# Mutating a nanobody against a VOC family protein

The target is a VOC family protein from Erythrobacteraceae, possibly a single domain of it: MTIDRRPVSFIATAKAEQALAFYRDVIGLSLVAETPFAIIFNDCGHQLRIQKVPRMVPVPYTSFGWFVTDIYAEIERLRDYDVEFEEFDMVEQDAAMVWTVPDGAKVAWFRDPDGNLLSLTQEPPIG

The starting binder is a 113-residue nanobody: DVQLQASGGGSVQAGGSLRLSCVASQNIDDNWKLGWYRQVPGSQRERVALIKNLYIKYAGSVEGRFTISRDNAKNSIYLQMNNLKPEDSAVYYCRAKLENDYWGQGTQVTVSS

Here is the predicted structure of the unmutated complex.
Amino acid sequence: MTIDRRPVSFIATAKAEQALAFYRDVIGLSLVAETPFAIIFNDCGHQLRIQKVPRMVPVPYTSFGWFVTDIYAEIERLRDYDVEFEEFDMVEQDAAMVWTVPDGAKVAWFRDPDGNLLSLTQEPPIG
Amino acid sequence: DVQLQASGGGSVQAGGSLRLSCVASQNIDDNWKLGWYRQVPGSQRERVALIKNLYIKYAGSVEGRFTISRDNAKNSIYLQMNNLKPEDSAVYYCRAKLENDYWGQGTQVTVSS
């Protein structure tokens, strides 16, 4: 490792019990610990901290996201947990709410229990 | 292979309560996604409630009135339905999913005015 630091990501929650259930039981992240200040997950070697706050207002941009191999399969899986995918007028989305970017990437958005905006991205085929 | 047996349906006046039960033929645990669905003839089956471990979701039309629960020791899934309304009348189906998807045979709920 040429730099002695590693990134960590933070998302806020005012609904800690619902957030824990969502990220562990729906998204499938590995729970590392729950402290008075945060719910800590390991996501394929990356730490995601769901920071506990008394109240919050979600921001209008993507707070966190995942690359996925098959975005339509993941959308179907999440919809079976009653997760709804967001419609945005500024992009052309198909019936599954997937936006195909000009470079061939595919993107879809959904929200966690606090309304934080999350994304899935299928990378374009390697050509 | 898992078989699901639903029961507890019946007729009740509006404002009444019913408790639906669904018994699985094999052990179910917290990793199973469990749910209740309902269907009125001529309509699509709709999700009423689901539970997996700590994750619980309700349809907006039943939130605050219905409660899904489970008893792993009895291999059972429950739906407590309070303050029932005529629009809750339907056949109710339980569902259990892990790798495969299993459905109960349904139990009729009829709510009269």

Numbering runs sequentially along each chain, without an antibody scheme. The target's site joins two helical stretches, Leu20 to Val26 and Arg79 to Tyr81, with the loop residue Asp82. Its Ala21, Phe22, Val26 and Tyr81 offer hydrophobic surface, while Asp25, Asp80 and Asp82 supply negative charge. The nanobody meets them with its binding loops (CDR1, CDR2 and CDR3) and framework residue Arg47.

All structures and binding outcomes here are computed, and none has been checked by experiment. Each variant is made from, and compared with, the best design so far, called the working design.

## p.Leu50Phe

What does p.Leu50Phe do to complex formation? It is predicted to disfavour it strongly. The binder's Leu50, in CDR2, rests against target Tyr81, and with phenylalanine there is no reliable pose. The larger ring may be hard to accommodate in this design, which keeps its leucine.

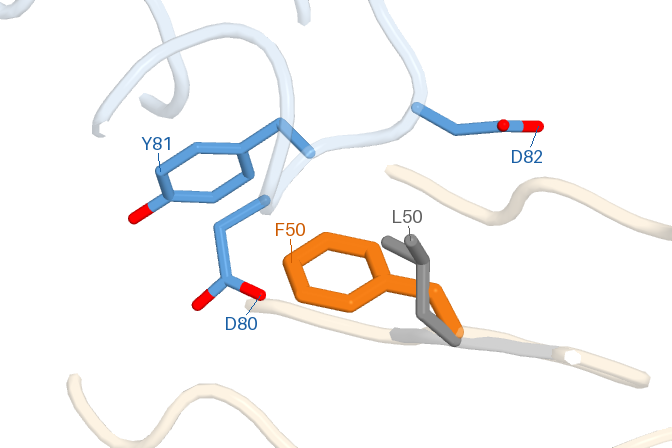
The p.Leu50Phe variant laid onto the earlier pose near target Asp80, Tyr81 and Asp82, with the old side chain gray, the new one orange and target residues blue. These views use one predicted model apiece and draw its polar contacts as dashes; the description keeps to bonds found in a majority of the models.

## p.Tyr55Gln

Does p.Tyr55Gln reduce the binder's affinity? Yes, predicted affinity falls sharply. Tyr55 in CDR2 lies against target Ala21, Phe22, Val26 and Tyr81, and hydrogen-bonds to the Tyr81 backbone. The glutamine variant cannot be placed with confidence, plausibly because a flexible amide replaces that broad ring poorly.

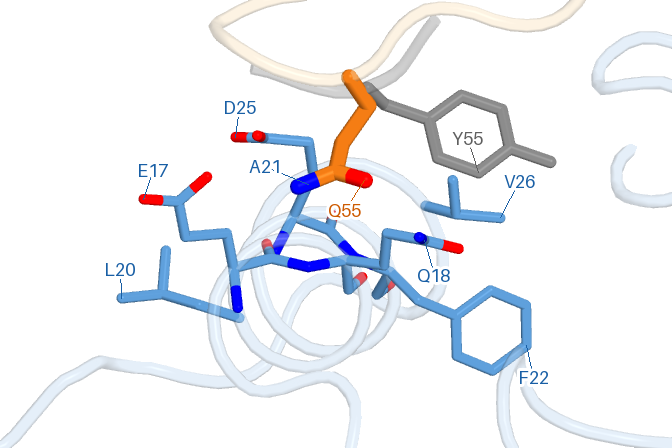
The p.Tyr55Gln variant overlaid on the earlier pose, near target Ala21, Phe22 and Val26.

## p.Leu54Tyr

Does p.Leu54Tyr reduce binding? Yes, it is expected to. The binder's Leu54, also in CDR2, touches target Ala21 and hydrogen-bonds through its own backbone to Asp25. Tyrosine could in principle keep that bond, so its bulk is a likelier problem, but the pose is too uncertain to tell.

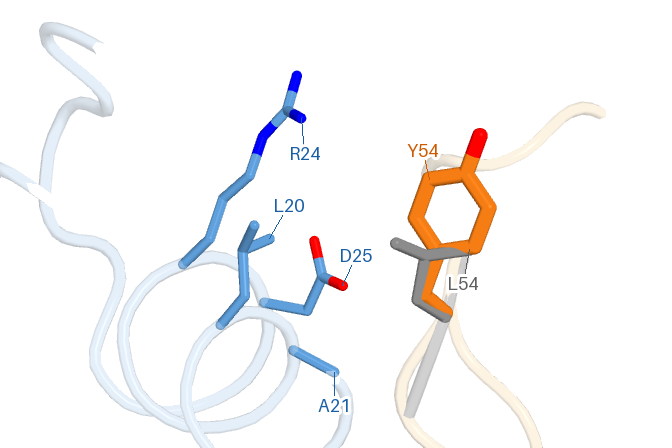
The p.Leu54Tyr mutation beside target Leu20, Ala21, Arg24 and Asp25.

## p.Lys97Arg

True or false: the p.Lys97Arg variant binds less tightly than the working design? True, it is predicted to bind less tightly. At this CDR3 position, lysine and arginine both form a salt bridge with target Asp80, so the contacts do not explain the loss. Lysine stays.

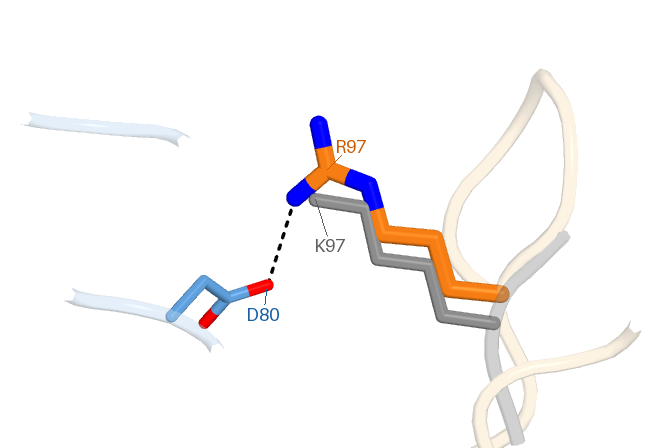
The p.Lys97Arg mutation with target Asp80.

## p.Tyr58His

Is there any binding benefit from p.Tyr58His? Yes, a predicted benefit. Tyr58 in CDR2 only grazes target Asp82, and histidine makes no lasting contact with the target, leaving the gain unexplained. His58 joins the working design.

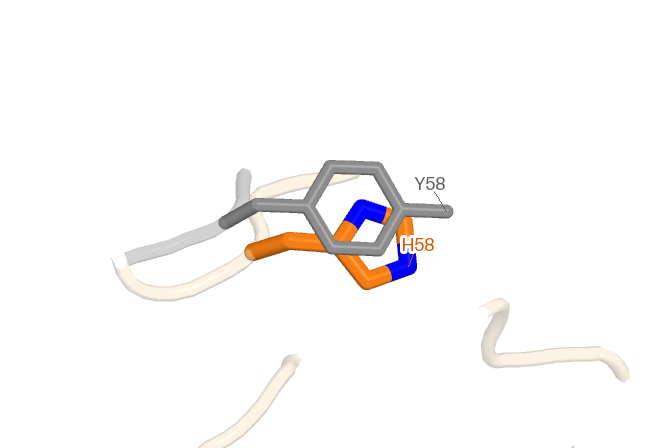
The p.Tyr58His mutation, with no target residue near enough to draw.

## p.Lys33Val

Would a colleague be justified in expecting poorer binding from p.Lys33Val? Yes, modelled binding is weaker. Lys33 in CDR1 contacts target Asp80 and Tyr81, forming a salt bridge with Asp80 and a hydrogen bond to its backbone. Valine keeps only the Tyr81 contact, perhaps being too short to reach both.

The binder's Arg47 also loses its salt bridge with target Asp80, although binder Lys57 gains a hydrogen bond to the target's Asp82 backbone.

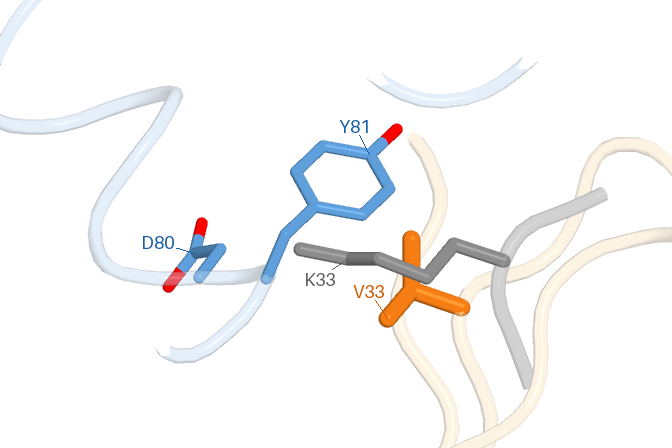
The p.Lys33Val mutation beside target Asp80 and Tyr81.

## p.Lys52Asp

How does p.Lys52Asp affect complex formation? The complex is predicted to be heavily disfavoured. Lys52 in CDR2 lies against target Asp25 and Tyr81, hydrogen-bonding to Tyr81 and to the Asp25 backbone. Aspartate yields no dependable pose. It probably lacks the reach for those bonds, and it brings negative charge to an acidic site.

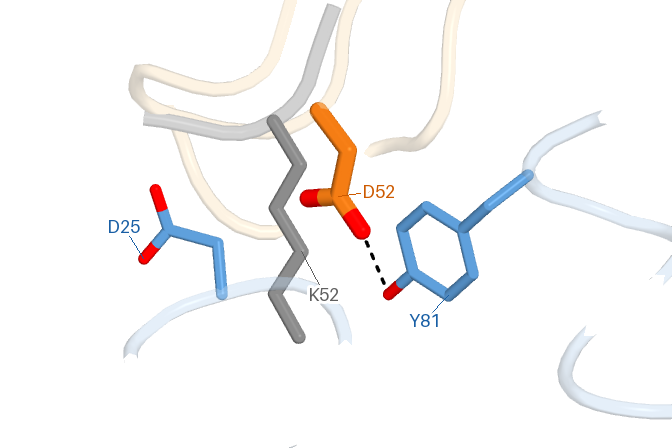
The p.Lys52Asp mutation with target Asp25 and Tyr81.

## p.Asn53Gln

Does p.Asn53Gln lower affinity for the target? Yes, computed affinity is far lower. Asn53 in CDR2 touches target Asp25 and hydrogen-bonds to it. Glutamine carries the same amide on a longer chain, yet the pose becomes uncertain, suggesting little room for extra length.

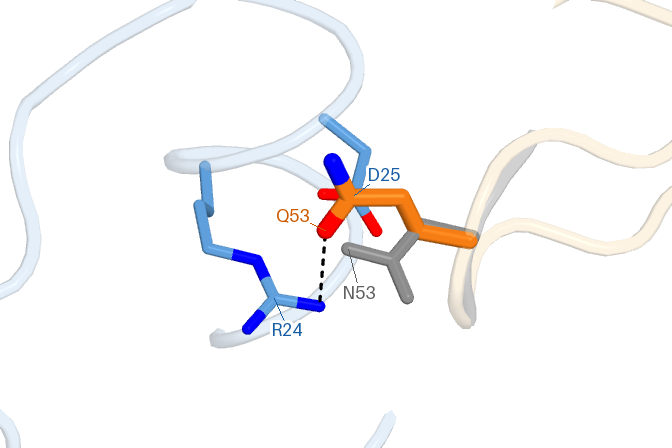
The p.Asn53Gln mutation beside target Arg24 and Asp25.

## p.Tyr55Leu

Does p.Tyr55Leu weaken binding? Yes, by a large predicted margin. Leucine is hydrophobic, but it lacks the ring that covers target Ala21, Phe22, Val26 and Tyr81, and has no hydroxyl for the Tyr81 backbone. No trustworthy pose emerges, so hydrophobicity alone seems insufficient.

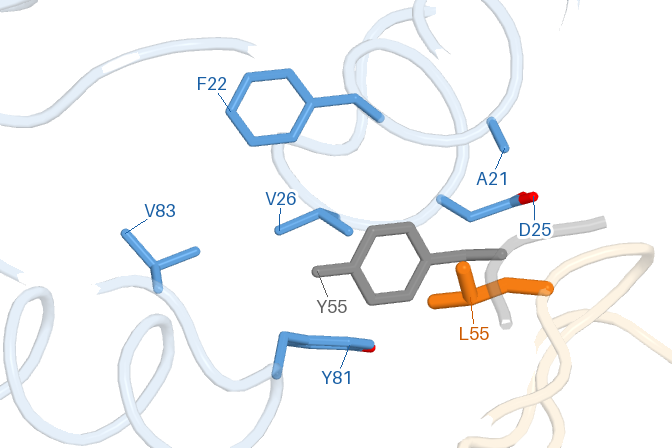
The p.Tyr55Leu mutation among target Ala21, Phe22, Val26 and Tyr81.

## p.Tyr55Asn

True or false: p.Tyr55Asn loosens the working design's hold on the target? True, predicted binding is much weaker. The variant has no well-defined placement. Asparagine can form hydrogen bonds, but is probably too short and polar to span both target helices as tyrosine does.

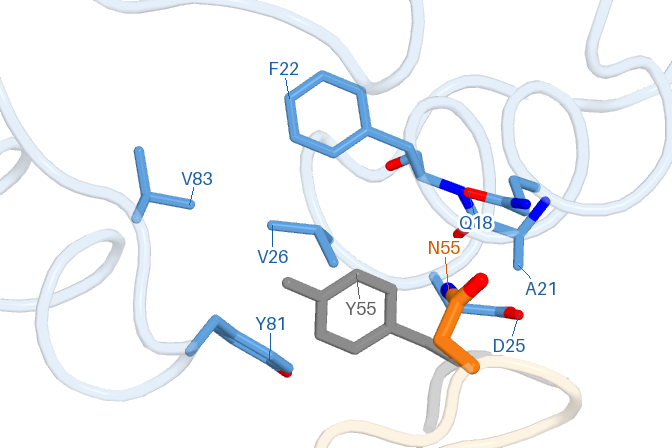
The p.Tyr55Asn variant laid onto the earlier pose, near target Ala21, Phe22, Val26 and Tyr81.

## p.Leu50Phe with His58 present

Does p.Leu50Phe offer any benefit now that the binder carries His58? None, it is a large predicted liability. Leucine's contact with target Tyr81 again gives way to an uncertain pose. The working design still carries only p.Tyr58His.

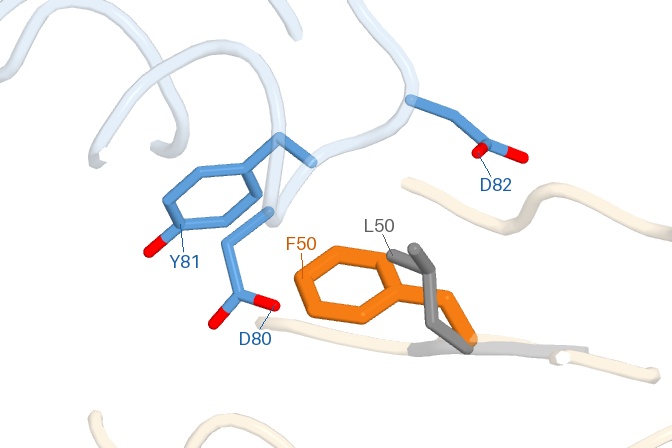
The p.Leu50Phe variant overlaid on the earlier pose, beside target Asp80, Tyr81 and Asp82.

## p.Lys52Ile

Is it true that the p.Lys52Ile variant binds more poorly? Yes, far more poorly in the prediction. Isoleucine's side chain cannot make lysine's hydrogen bonds to target Tyr81 and the Asp25 backbone, and no convincing pose results. Since a neutral replacement also fails, charge repulsion is unlikely to be the whole story at this position.

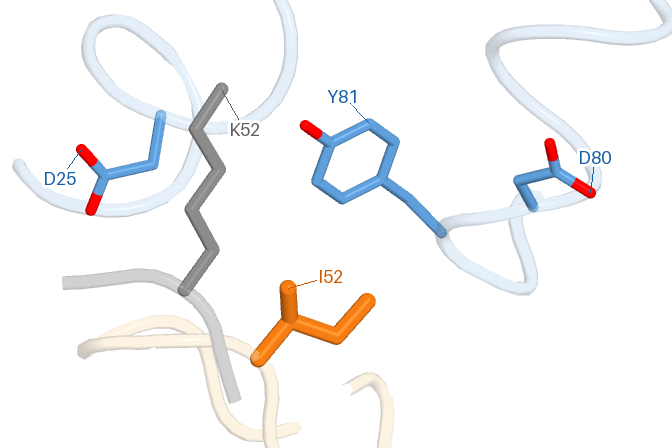
The p.Lys52Ile mutation with target Asp25, Asp80 and Tyr81.

## p.Asn53Gly

What happens to complex formation with p.Asn53Gly? It is predicted to be favoured. Glycine gives up asparagine's hydrogen bond to target Asp25 and only brushes Arg24 and Asp25. Elsewhere, binder Asp30 gains a salt bridge with target Arg24, and binder Leu54 reaches target Leu20.

The binder's Arg47 moves its hydrogen bond from the backbone of target Arg79 to that of Asp80, while binder Arg95 and Lys97 lose their salt bridges with Asp80. Given the glutamine result, a small, flexible residue may let CDR2 settle better. Gly53 is carried forward.

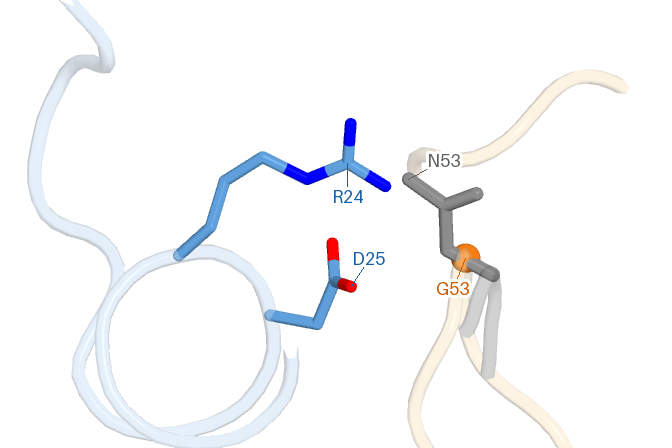
The p.Asn53Gly mutation beside target Arg24 and Asp25.

## p.Tyr55Leu with Gly53 present

Does p.Tyr55Leu reduce affinity in this new setting? Yes, modelled affinity drops steeply. Leucine still meets target Ala21, Val26 and Tyr81, but loses Phe22 and the hydrogen bond to the Tyr81 backbone, a likely source of the penalty.

Binder Asp30 and Leu54 also lose their respective links to target Arg24 and Ala21. Binder Lys57 gains contact with target Asp82 and binder Arg95 regains its salt bridge with target Asp80, apparently without compensating.

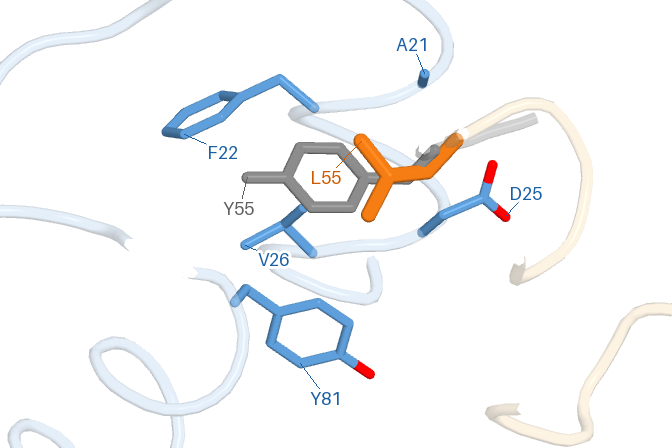
The p.Tyr55Leu mutation among target Ala21, Phe22, Val26 and Tyr81.

## p.Lys33Leu

Does p.Lys33Leu reduce binding? No, it increases predicted binding. Leucine gives up lysine's salt bridge and hydrogen bond with target Asp80, but nestles against both Asp80 and Tyr81. Valine reached only Tyr81, so reach may matter more than charge, though valine was tried before Gly53 arrived.

Binder Arg47 trades its bonds with target Asp80 for a hydrogen bond to the Arg79 backbone and contact with Asp82. Binder Lys57 gains a salt bridge with target Asp82, while binder Asp30 loses its bridge to target Arg24. Leu33 enters the working design.

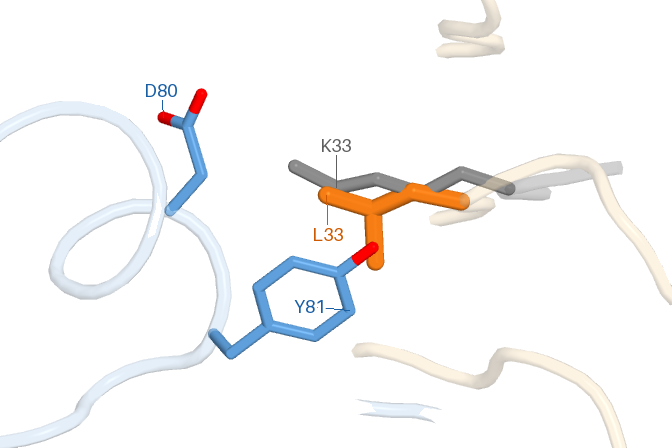
The p.Lys33Leu mutation beside target Asp80 and Tyr81.

## p.Leu50Phe with Leu33 and Gly53 present

True or false: p.Leu50Phe makes this working design bind less tightly? False, predicted binding is roughly equal. Phenylalanine keeps the contact with target Tyr81 and adds Asp82. Binder Arg47 shifts from target Arg79 and Asp82 back to Asp80, binder Asp30 regains target Arg24, and binder Tyr55 loses its hydrogen bond.

These gains and losses may cancel, and tolerance for the ring seems to depend on the rest of the binder. Leu50 stays.

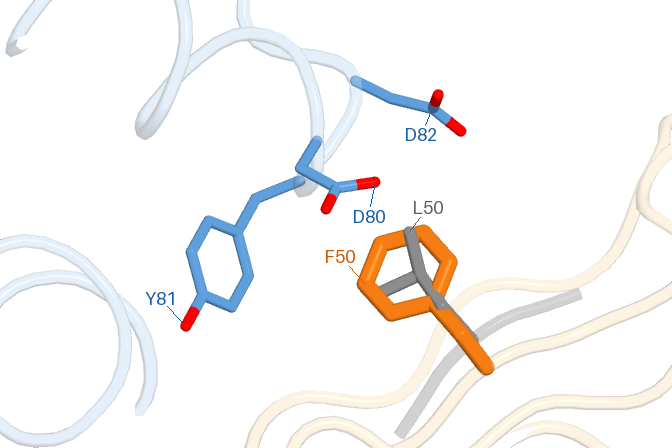
The p.Leu50Phe mutation with target Asp80, Tyr81 and Asp82.

## p.Tyr55Met

Is anything gained from p.Tyr55Met? No, it is a predicted liability for binding. Methionine retains target Val26 and Tyr81 but loses Ala21, Phe22 and tyrosine's hydrogen bond, so it appears to cover too little of the patch. Binder Lys57 swaps its salt bridge with target Asp82 for a hydrogen bond to the Tyr81 backbone.

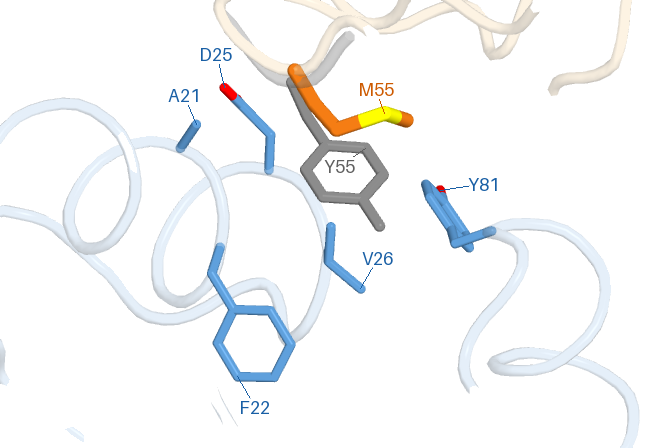
The p.Tyr55Met mutation among target Ala21, Phe22, Val26 and Tyr81.

## p.Tyr55Leu with Leu33 and Gly53 present

If a colleague expects p.Tyr55Leu to bind more poorly here, does the prediction agree? Yes, computed binding is far weaker. Leucine touches target Ala21, Val26 and Tyr81 but again misses Phe22 and the backbone hydrogen bond. Binder Lys57 makes the same swap as with methionine, and the contacts do not explain why leucine fares worse.

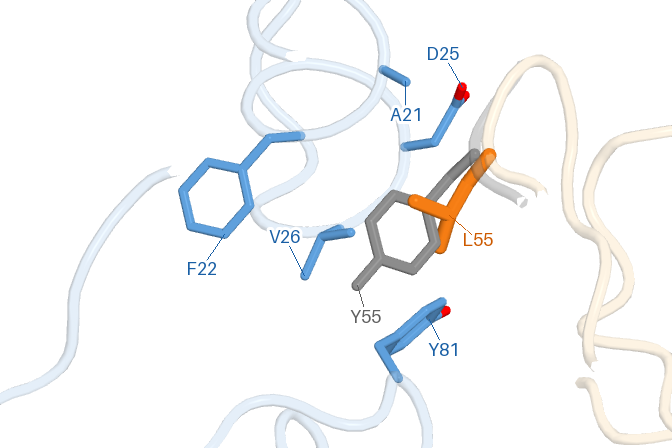
The p.Tyr55Leu mutation beside target Ala21, Phe22, Val26 and Tyr81.

## p.Lys33Leu + p.Asn53Gly + p.Tyr58His

The best design overall carries these three mutations. Its interface is modelled with confidence, and it is predicted to bind far better than the start.

Its sequence is: DVQLQASGGGSVQAGGSLRLSCVASQNIDDNWLLGWYRQVPGSQRERVALIKGLYIKHAGSVEGRFTISRDNAKNSIYLQMNNLKPEDSAVYYCRAKLENDYWGQGTQVTVSS

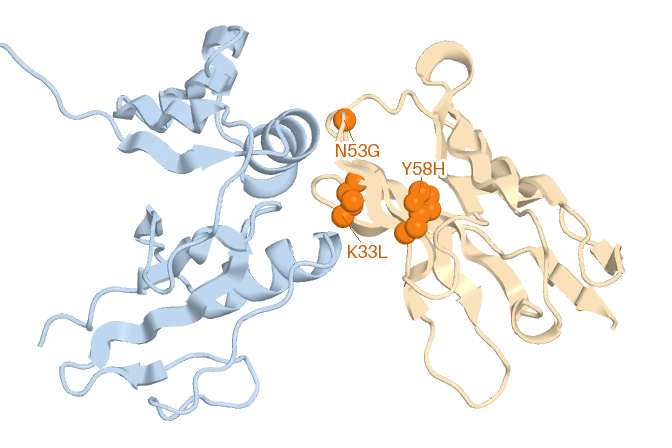
The whole final complex, with the target pale blue, the binder pale orange and the side chains that differ from the start as orange spheres.

## What this target wants from a binder

The predictions favour an interface built on CDR2. The binder's Tyr55 spans the hydrophobic patch and bonds to the backbone of target Tyr81, while binder Lys52 provides a long, positive hydrogen-bond donor for target Asp25 and Tyr81. Leucines at binder positions 33, 50 and 54 add packing around them.

In the final model, binder Arg47 and Lys57 pair with target Asp82, and binder Arg95 and Lys97 again pair with target Asp80. Glycine at binder position 53 and histidine at 58 are favoured despite little or no direct contact.

On the binder, the predictions argue against smaller, nonaromatic residues at 55, acidic or hydrophobic ones at 52, extra bulk at 53 or 54, valine at 33 and arginine at 97. Phenylalanine at 50 is neutral at best.